User: The target is an anti-sigma factor antagonist from Planctomycetota, possibly a single domain of it.

Target sequence: MSDEPELDSSDDSGFHSPQYALTEDGLLKVYSVGPTTVLGFDGQDVPSEFNAAHYRAAISDLLVANDSSIVAFDLSGVKLVPSGMLGLLVSLKQLDKLTPTVQIFNPSDDVKEVLQITKLNTLIEVHELEA

Starting 70-residue minibinder: QSEEELEGVYELYPFMNSKGLEVIIRYDERFLRELERKGEERYRREIRRTRRIIRFLKDLLEVVKELESQ

A model of the two together, with the target as the first chain:
Amino acid sequence: MSDEPELDSSDDSGFHSPQYALTEDGLLKVYSVGPTTVLGFDGQDVPSEFNAAHYRAAISDLLVANDSSIVAFDLSGVKLVPSGMLGLLVSLKQLDKLTPTVQIFNPSDDVKEVLQITKLNTLIEVHELEA
Amino acid sequence: QSEEELEGVYELYPFMNSKGLEVIIRYDERFLRELERKGEERYRREIRRTRRIIRFLKDLLEVVKELESQ
Repeated sequence: MSDEPELDSSDDSGFHSPQYALTEDGLLKVYSVGPTTVLGFDGQDVPSEFNAAHYRAAISDLLVANDSSIVAFDLSGVKLVPSGMLGLLVSLKQLDKLTPTVQIFNPSDDVKEVLQITKLNTLIEVHELEA
Repeated sequence: QSEEELEGVYELYPFMNSKGLEVIIRYDERFLRELERKGEERYRREIRRTRRIIRFLKDLLEVVKELESQ
């Protein structure tokens, strides 16, 4: 839980949590729902400044803080992610003291294709939800 | 400047065959083009990192192709 008291007062009913934090670099939305910590790209279709290399420890800390057994990435509206993100997902399956379920929601067709061809969709749960 | 930037990508090696690596390389080349379109000066660090990752993946592809031929 990267807890900043900053709340988005936009009218966002139904689909999104009304309450979220940002990662320290300000690039990802973070919120918790039950056993799940959710990370989203906050409307970025190509997250150009995203550097996956430093998120393993940050996400591990979030999972502990939120008492989460599931980490989910909301890729709604995301066209492309850097391939370092795929490596991050694999590394989250190999955390020292945690074995979270790793989920991706609403990946683009391009992202799904990469997951299928690489067989990463056997390690990472892919979910599609209606908007 | 350290190999930390490659750490996430390095985790993919045990799960990749040459077909998978070719797809990932093509995918990262598209990502590079998007960075360049958005602004080469603004995203200079990210472009350099992405180019380094692509070089690494291409080198890895050659190793994987060699292993697959055995």

Where do they meet?

Expert: The site spans target helices bearing S83 to Q94 and D110 to L123, the loop at L80 to P82, and the stretch from V46 to R56. All structures and outcomes here are computed predictions, not laboratory measurements. Each design is compared with the baseline, the best one so far.

User: Binder K38, in helix 2, hydrogen-bonds to the backbone of target V46. How would you describe the impact of K38E on binding?

Expert: Negative, the prediction says. The bond is lost and E38 lies near target D45, so repulsion between like charges may add to the cost.

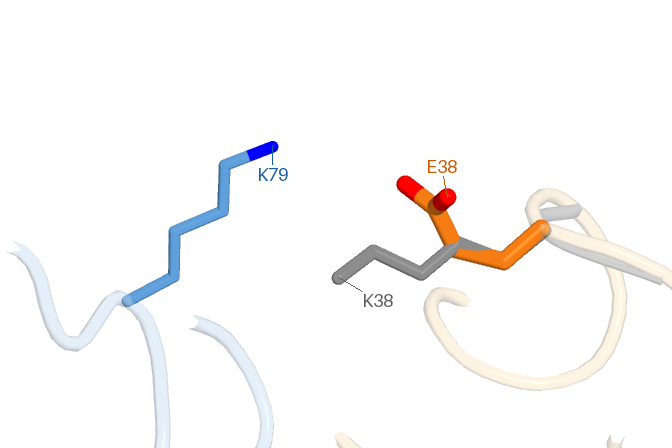
K38E near target K79, with the old binder laid onto the new pose, the old side chain gray, the new one orange and target residues blue. Each close-up shows one of several predicted models, with close polar atoms joined by dashes; the text goes by what most predictions agree on, which may be fewer bonds.

User: Binder D28, in helix 2, rests against target S83 and hydrogen-bonds to its side chain and backbone. Does D28H leave affinity intact?

Expert: No, predicted affinity drops sharply, and no reliable pose emerges. A bulky ring probably cannot reproduce the small carboxylate's pair of bonds.

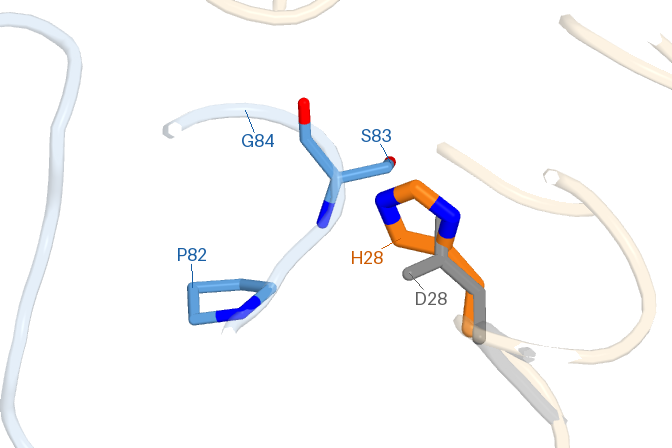
D28H laid onto the earlier pose, with target P82, S83 and G84.

User: Binder L12, in helix 1, sits against target L86 and G87. Does L12T bind more tightly than the baseline?

Expert: No; modelled binding is far weaker, and the binder's placement is uncertain. Threonine is shorter and more polar, so it likely covers this nonpolar patch poorly.

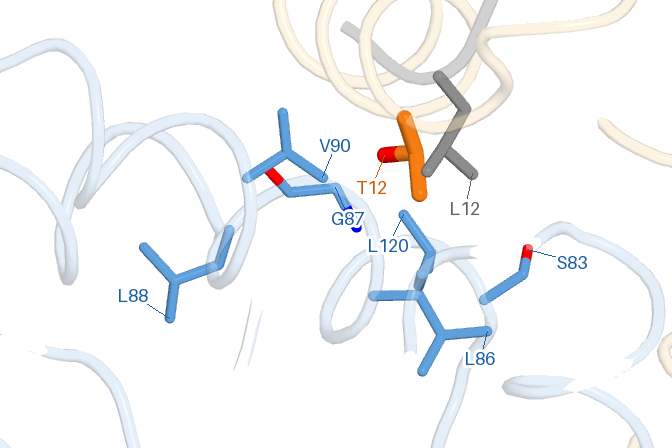
L12T with target L86, G87 and V90.

User: Binder Y43, in a loop, touches target S48. Will Y43R let the binder engage more strongly?

Expert: No, it is expected to engage much less strongly. Losing the ring's packing may matter, but there is no dependable pose to show why.

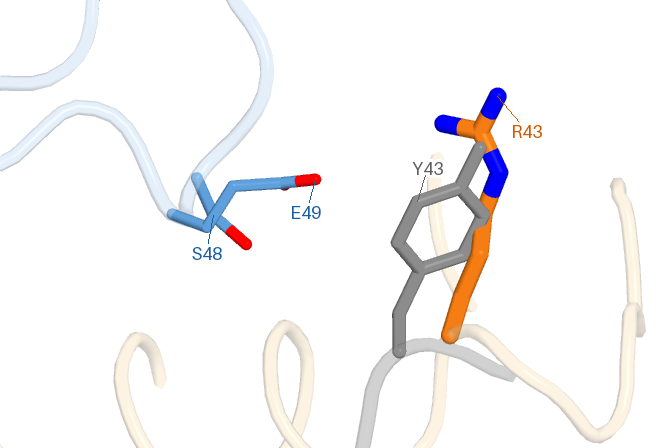
Y43R with target S48 and E49.

User: Binder M16, also in a loop, contacts target T118 and L120. What is the impact of M16D?

Expert: Strongly negative in the prediction, with no trustworthy arrangement of the complex. A short, charged side chain probably suits this greasy surface less than flexible methionine does.

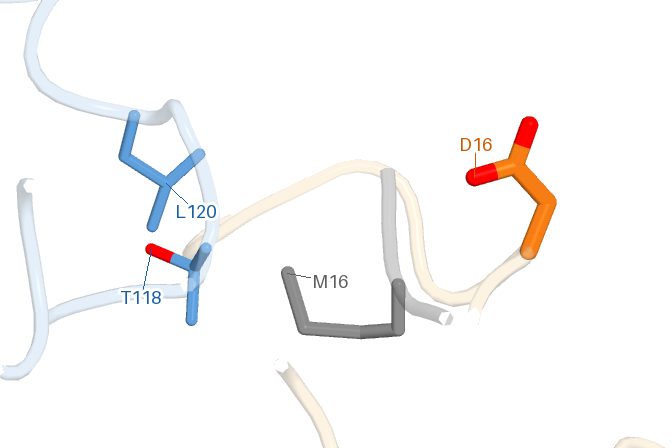
M16D laid onto the earlier pose, with target T118 and L120.

User: Back at binder D28 and its two bonds to target S83, does D28E preserve affinity?

Expert: No, computed affinity drops. E28 keeps both bonds but loses the packing against S83. Binder Y27 trades its backbone bond with target V81 for one with D110, binder F31 leaves target V46, and binder V9 reaches S83. The extra methylene seems to shift the surrounding interface.

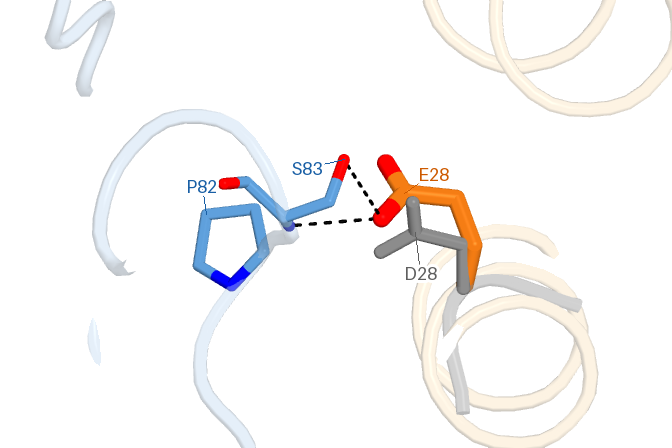
D28E with target P82 and S83.

User: Does D28Q, a neutral amide in place of that same aspartate, bind more tightly?

Expert: No; predicted binding is weaker. The binder adopts a different pose, with Q28 against target I117. The longer, uncharged side chain apparently fails to hold the S83 anchor.

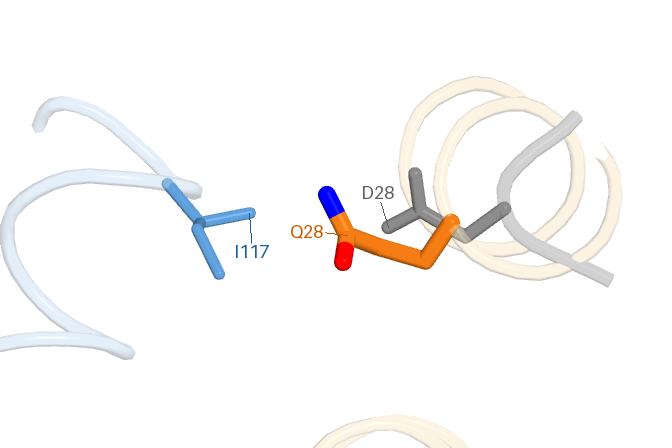
D28Q with target I117, the old binder laid onto the new pose.

User: Will K38W, replacing the lysine that bonds to target V46, strengthen engagement?

Expert: No, modelled engagement weakens. W38 leans on target D45 without the backbone bond, and binder K19 loses target I117. Both replacements of K38 give up that bond, suggesting a cost beyond charge repulsion.

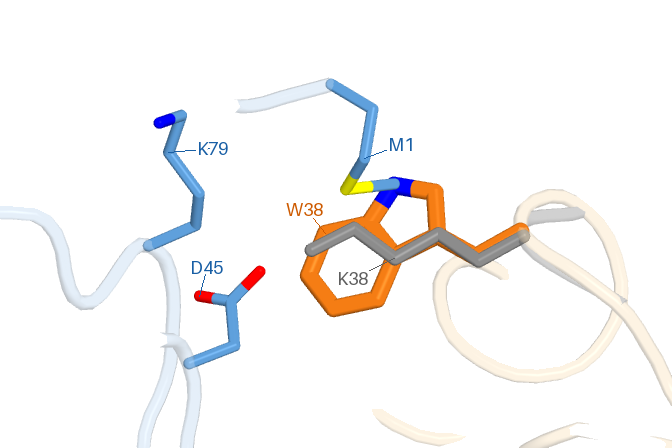
K38W with target M1, D45 and K79, the old binder laid onto the new pose.

User: How does D28S, which shortens the side chain bonded to target S83, affect binding?

Expert: Negatively, by the prediction. S28 only grazes S83, probably for lack of reach. Taken together, the changes here suggest that aspartate's length and carboxylate both matter.

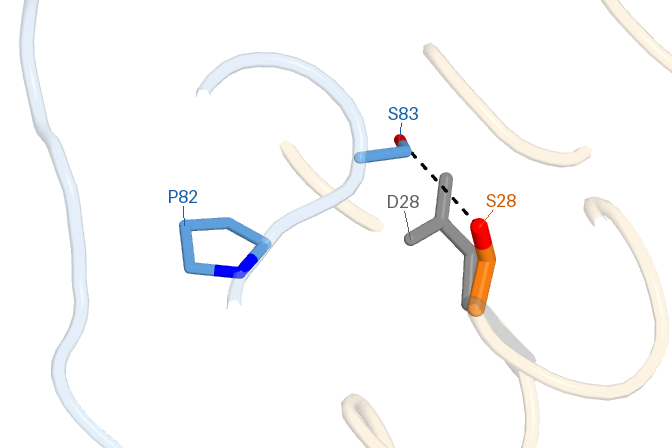
D28S with target P82 and S83.

User: Binder F31, in helix 2, nestles among target V46, P47, L80, V81 and P82. Does F31V leave affinity intact?

Expert: No, predicted affinity falls steeply, and the pose is unresolved. Valine is probably too small to bridge the two target loops as the ring does.

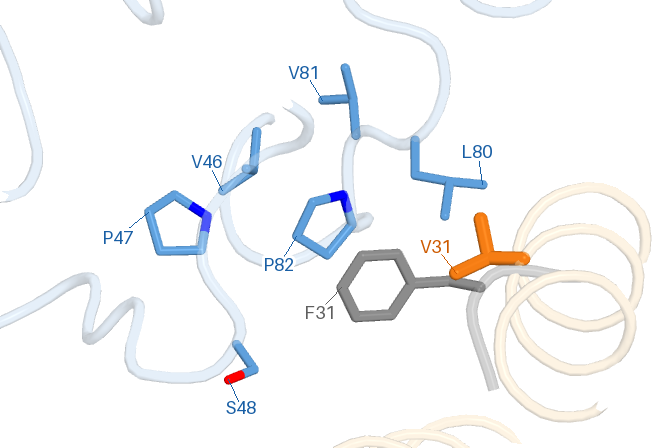
F31V with target V46, P47, L80, V81 and P82.

User: L12V keeps a nonpolar residue where binder L12 meets target L86 and G87. Is binding tighter?

Expert: No; it is computed to be far weaker, with no reliable placement. Since valine fares like threonine, polarity alone is an unlikely explanation. Both are shorter than leucine and branch near the backbone, which may cost reach and helix stability.

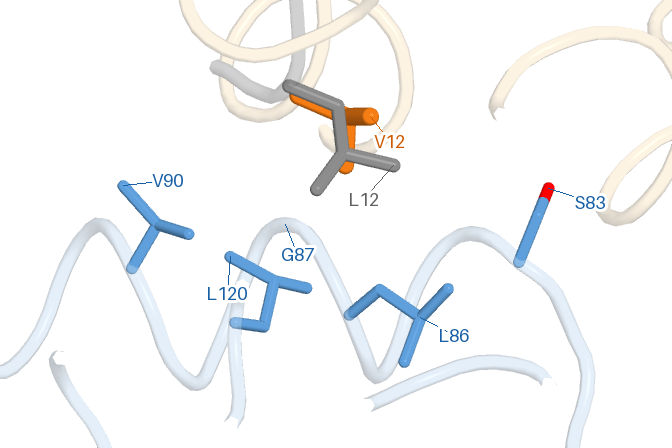
L12V with target L86, G87 and V90.

User: Binder V23, in helix 2, lies against target V114 and I117. Will V23L engage more strongly?

Expert: No, much less strongly in the prediction. Leucine may crowd a close fit, although the pose is too uncertain to confirm that.

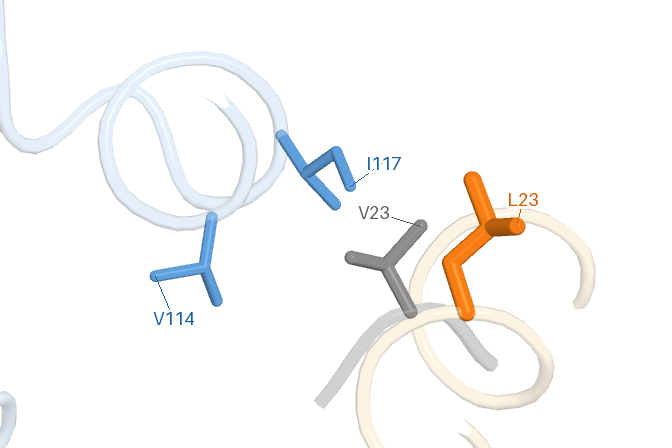
V23L with target V114 and I117.

User: Its neighbour, binder I24, touches target T118. What is the impact of I24A?

Expert: Negative, as modelled. A24 merely brushes target S83. Binder Y13 and Y27 gain hydrogen bonds to target S83 and D110 respectively, but binder E11 loses target G87 and S91, and binder F15 loses target L123. Removing bulk probably lets the helices settle into a poorer fit.

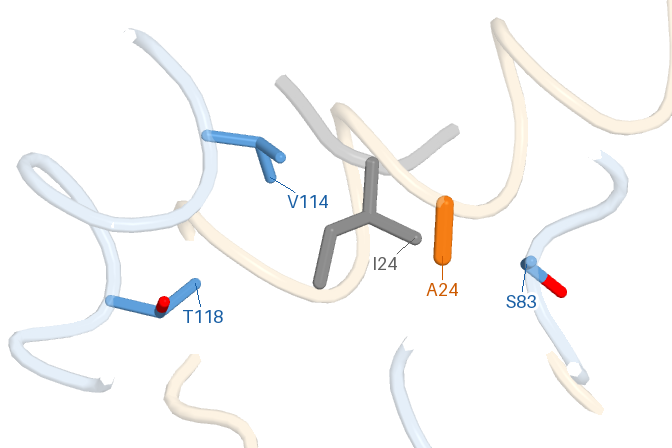
I24A with target S83, V114 and T118.

User: Binder E11, in helix 1, contacts target G87 and S91. Does E11D leave affinity intact?

Expert: Yes, predicted affinity is about the same. D11 keeps both contacts, so the extra length seems dispensable here. The change is not carried forward, and the starting design remains the baseline.

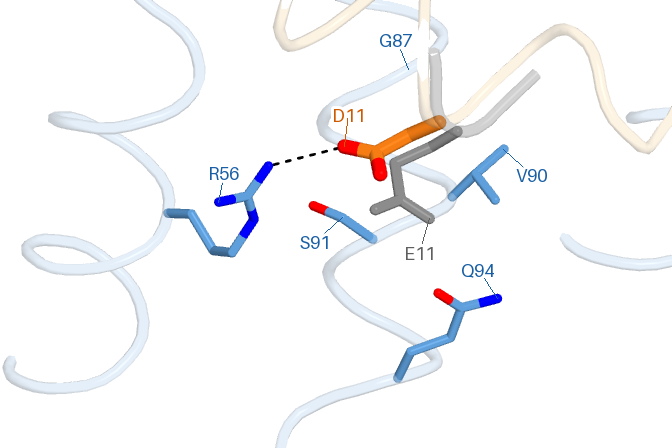
E11D with target R56, G87 and S91.

User: Binder G8, in helix 1, makes only glancing contact with target G84, G87 and L88. Does G8I bind more tightly than the baseline?

Expert: Yes, it is predicted to bind more tightly. I8 fits against target A52, A53 and G87, and binder E5 reaches A52. Isoleucine likely fills space that glycine leaves empty and may steady the helix. That apparently outweighs binder E11, K19 and V23 losing target G87, I117 and V114, respectively. G8I joins the baseline.

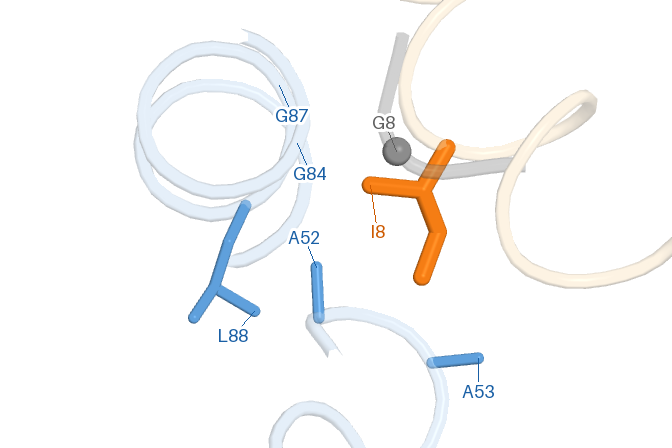
G8I with target A52, A53, G84, G87 and L88.

User: In this baseline, binder F15 in helix 1 touches target V90 and L123. Will F15Y let the binder engage more strongly?

Expert: Yes, much more strongly, by the prediction. Y15 keeps both contacts, adds target L120 and hydrogen-bonds to target Q94. The hydroxyl plausibly finds a polar partner at the patch's edge while the ring stays on nonpolar surface.

Elsewhere, binder E5 bonds to the backbone of target A52, and binder L12 and I24 gain target V90 and S83, respectively. Binder I8, Y27 and F31 lose their respective packing against target A53, V81 and V46. F15Y is carried forward.

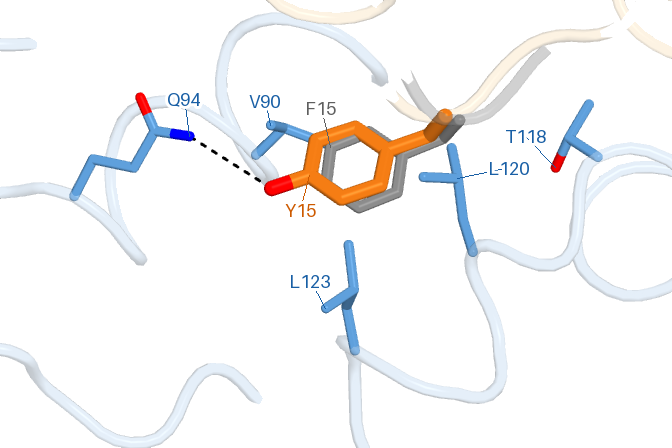
F15Y with target V90, Q94, L120 and L123.

User: Binder Y43 now lies against both target S48 and E49. How does Y43R affect binding on the G8I/F15Y baseline?

Expert: Negatively, as computed. R43 hydrogen-bonds to S48 but loses the ring's packing, and binder K38 loses its own bond to S48. Binder I8 regains target A53, while binder E5 stops packing against target A52. Arginine does worse in both backgrounds, though less drastically here, suggesting that this target loop prefers a flat ring.

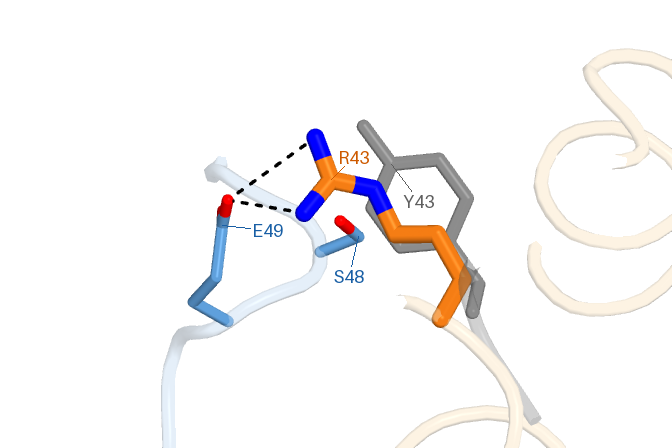
Y43R on the G8I/F15Y design, with target S48 and E49.

User: Which design is best overall?

Expert: G8I/F15Y, which has a confidently modelled interface and is predicted to bind far better than the start.

Its sequence: QSEEELEIVYELYPYMNSKGLEVIIRYDERFLRELERKGEERYRREIRRTRRIIRFLKDLLEVVKELESQ

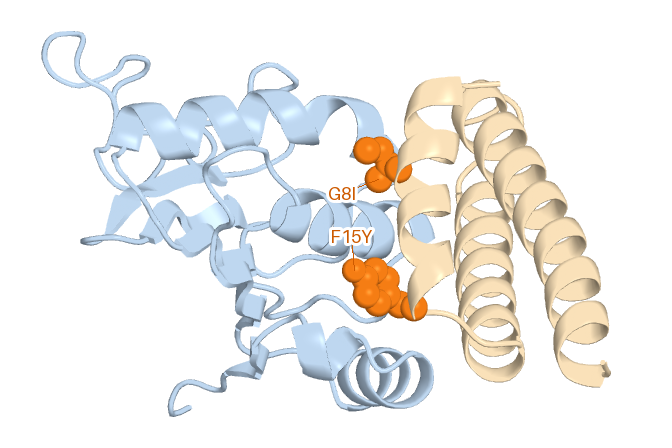
The final complex, target pale blue and binder pale orange, with the G8I/F15Y side chains as orange spheres.

User: What does this target want from a binder?

Expert: The predictions favor closely fitted nonpolar side chains with a few precise hydrogen bonds. On binder helix 1, that means isoleucine at 8 against target A52 and G87, leucine at 12 over target L86 and V90, and tyrosine at 15 reaching target Q94. Methionine at binder position 16 covers target T118 and L120.

On binder helix 2, they favor compact valine at 23, bulkier isoleucine at 24, aspartate at 28 for target S83, phenylalanine at 31 against target L80 and P82, and lysine at 38 as a hydrogen-bond donor. Binder position 43 does better with tyrosine, while 11 accepts either acidic residue in the starting design.

They disfavor shrinking binder positions 12, 24 or 31, leucine at 23, aspartate at 16, glutamate or tryptophan at 38, arginine at 43, and replacing D28 even with something as similar as glutamate.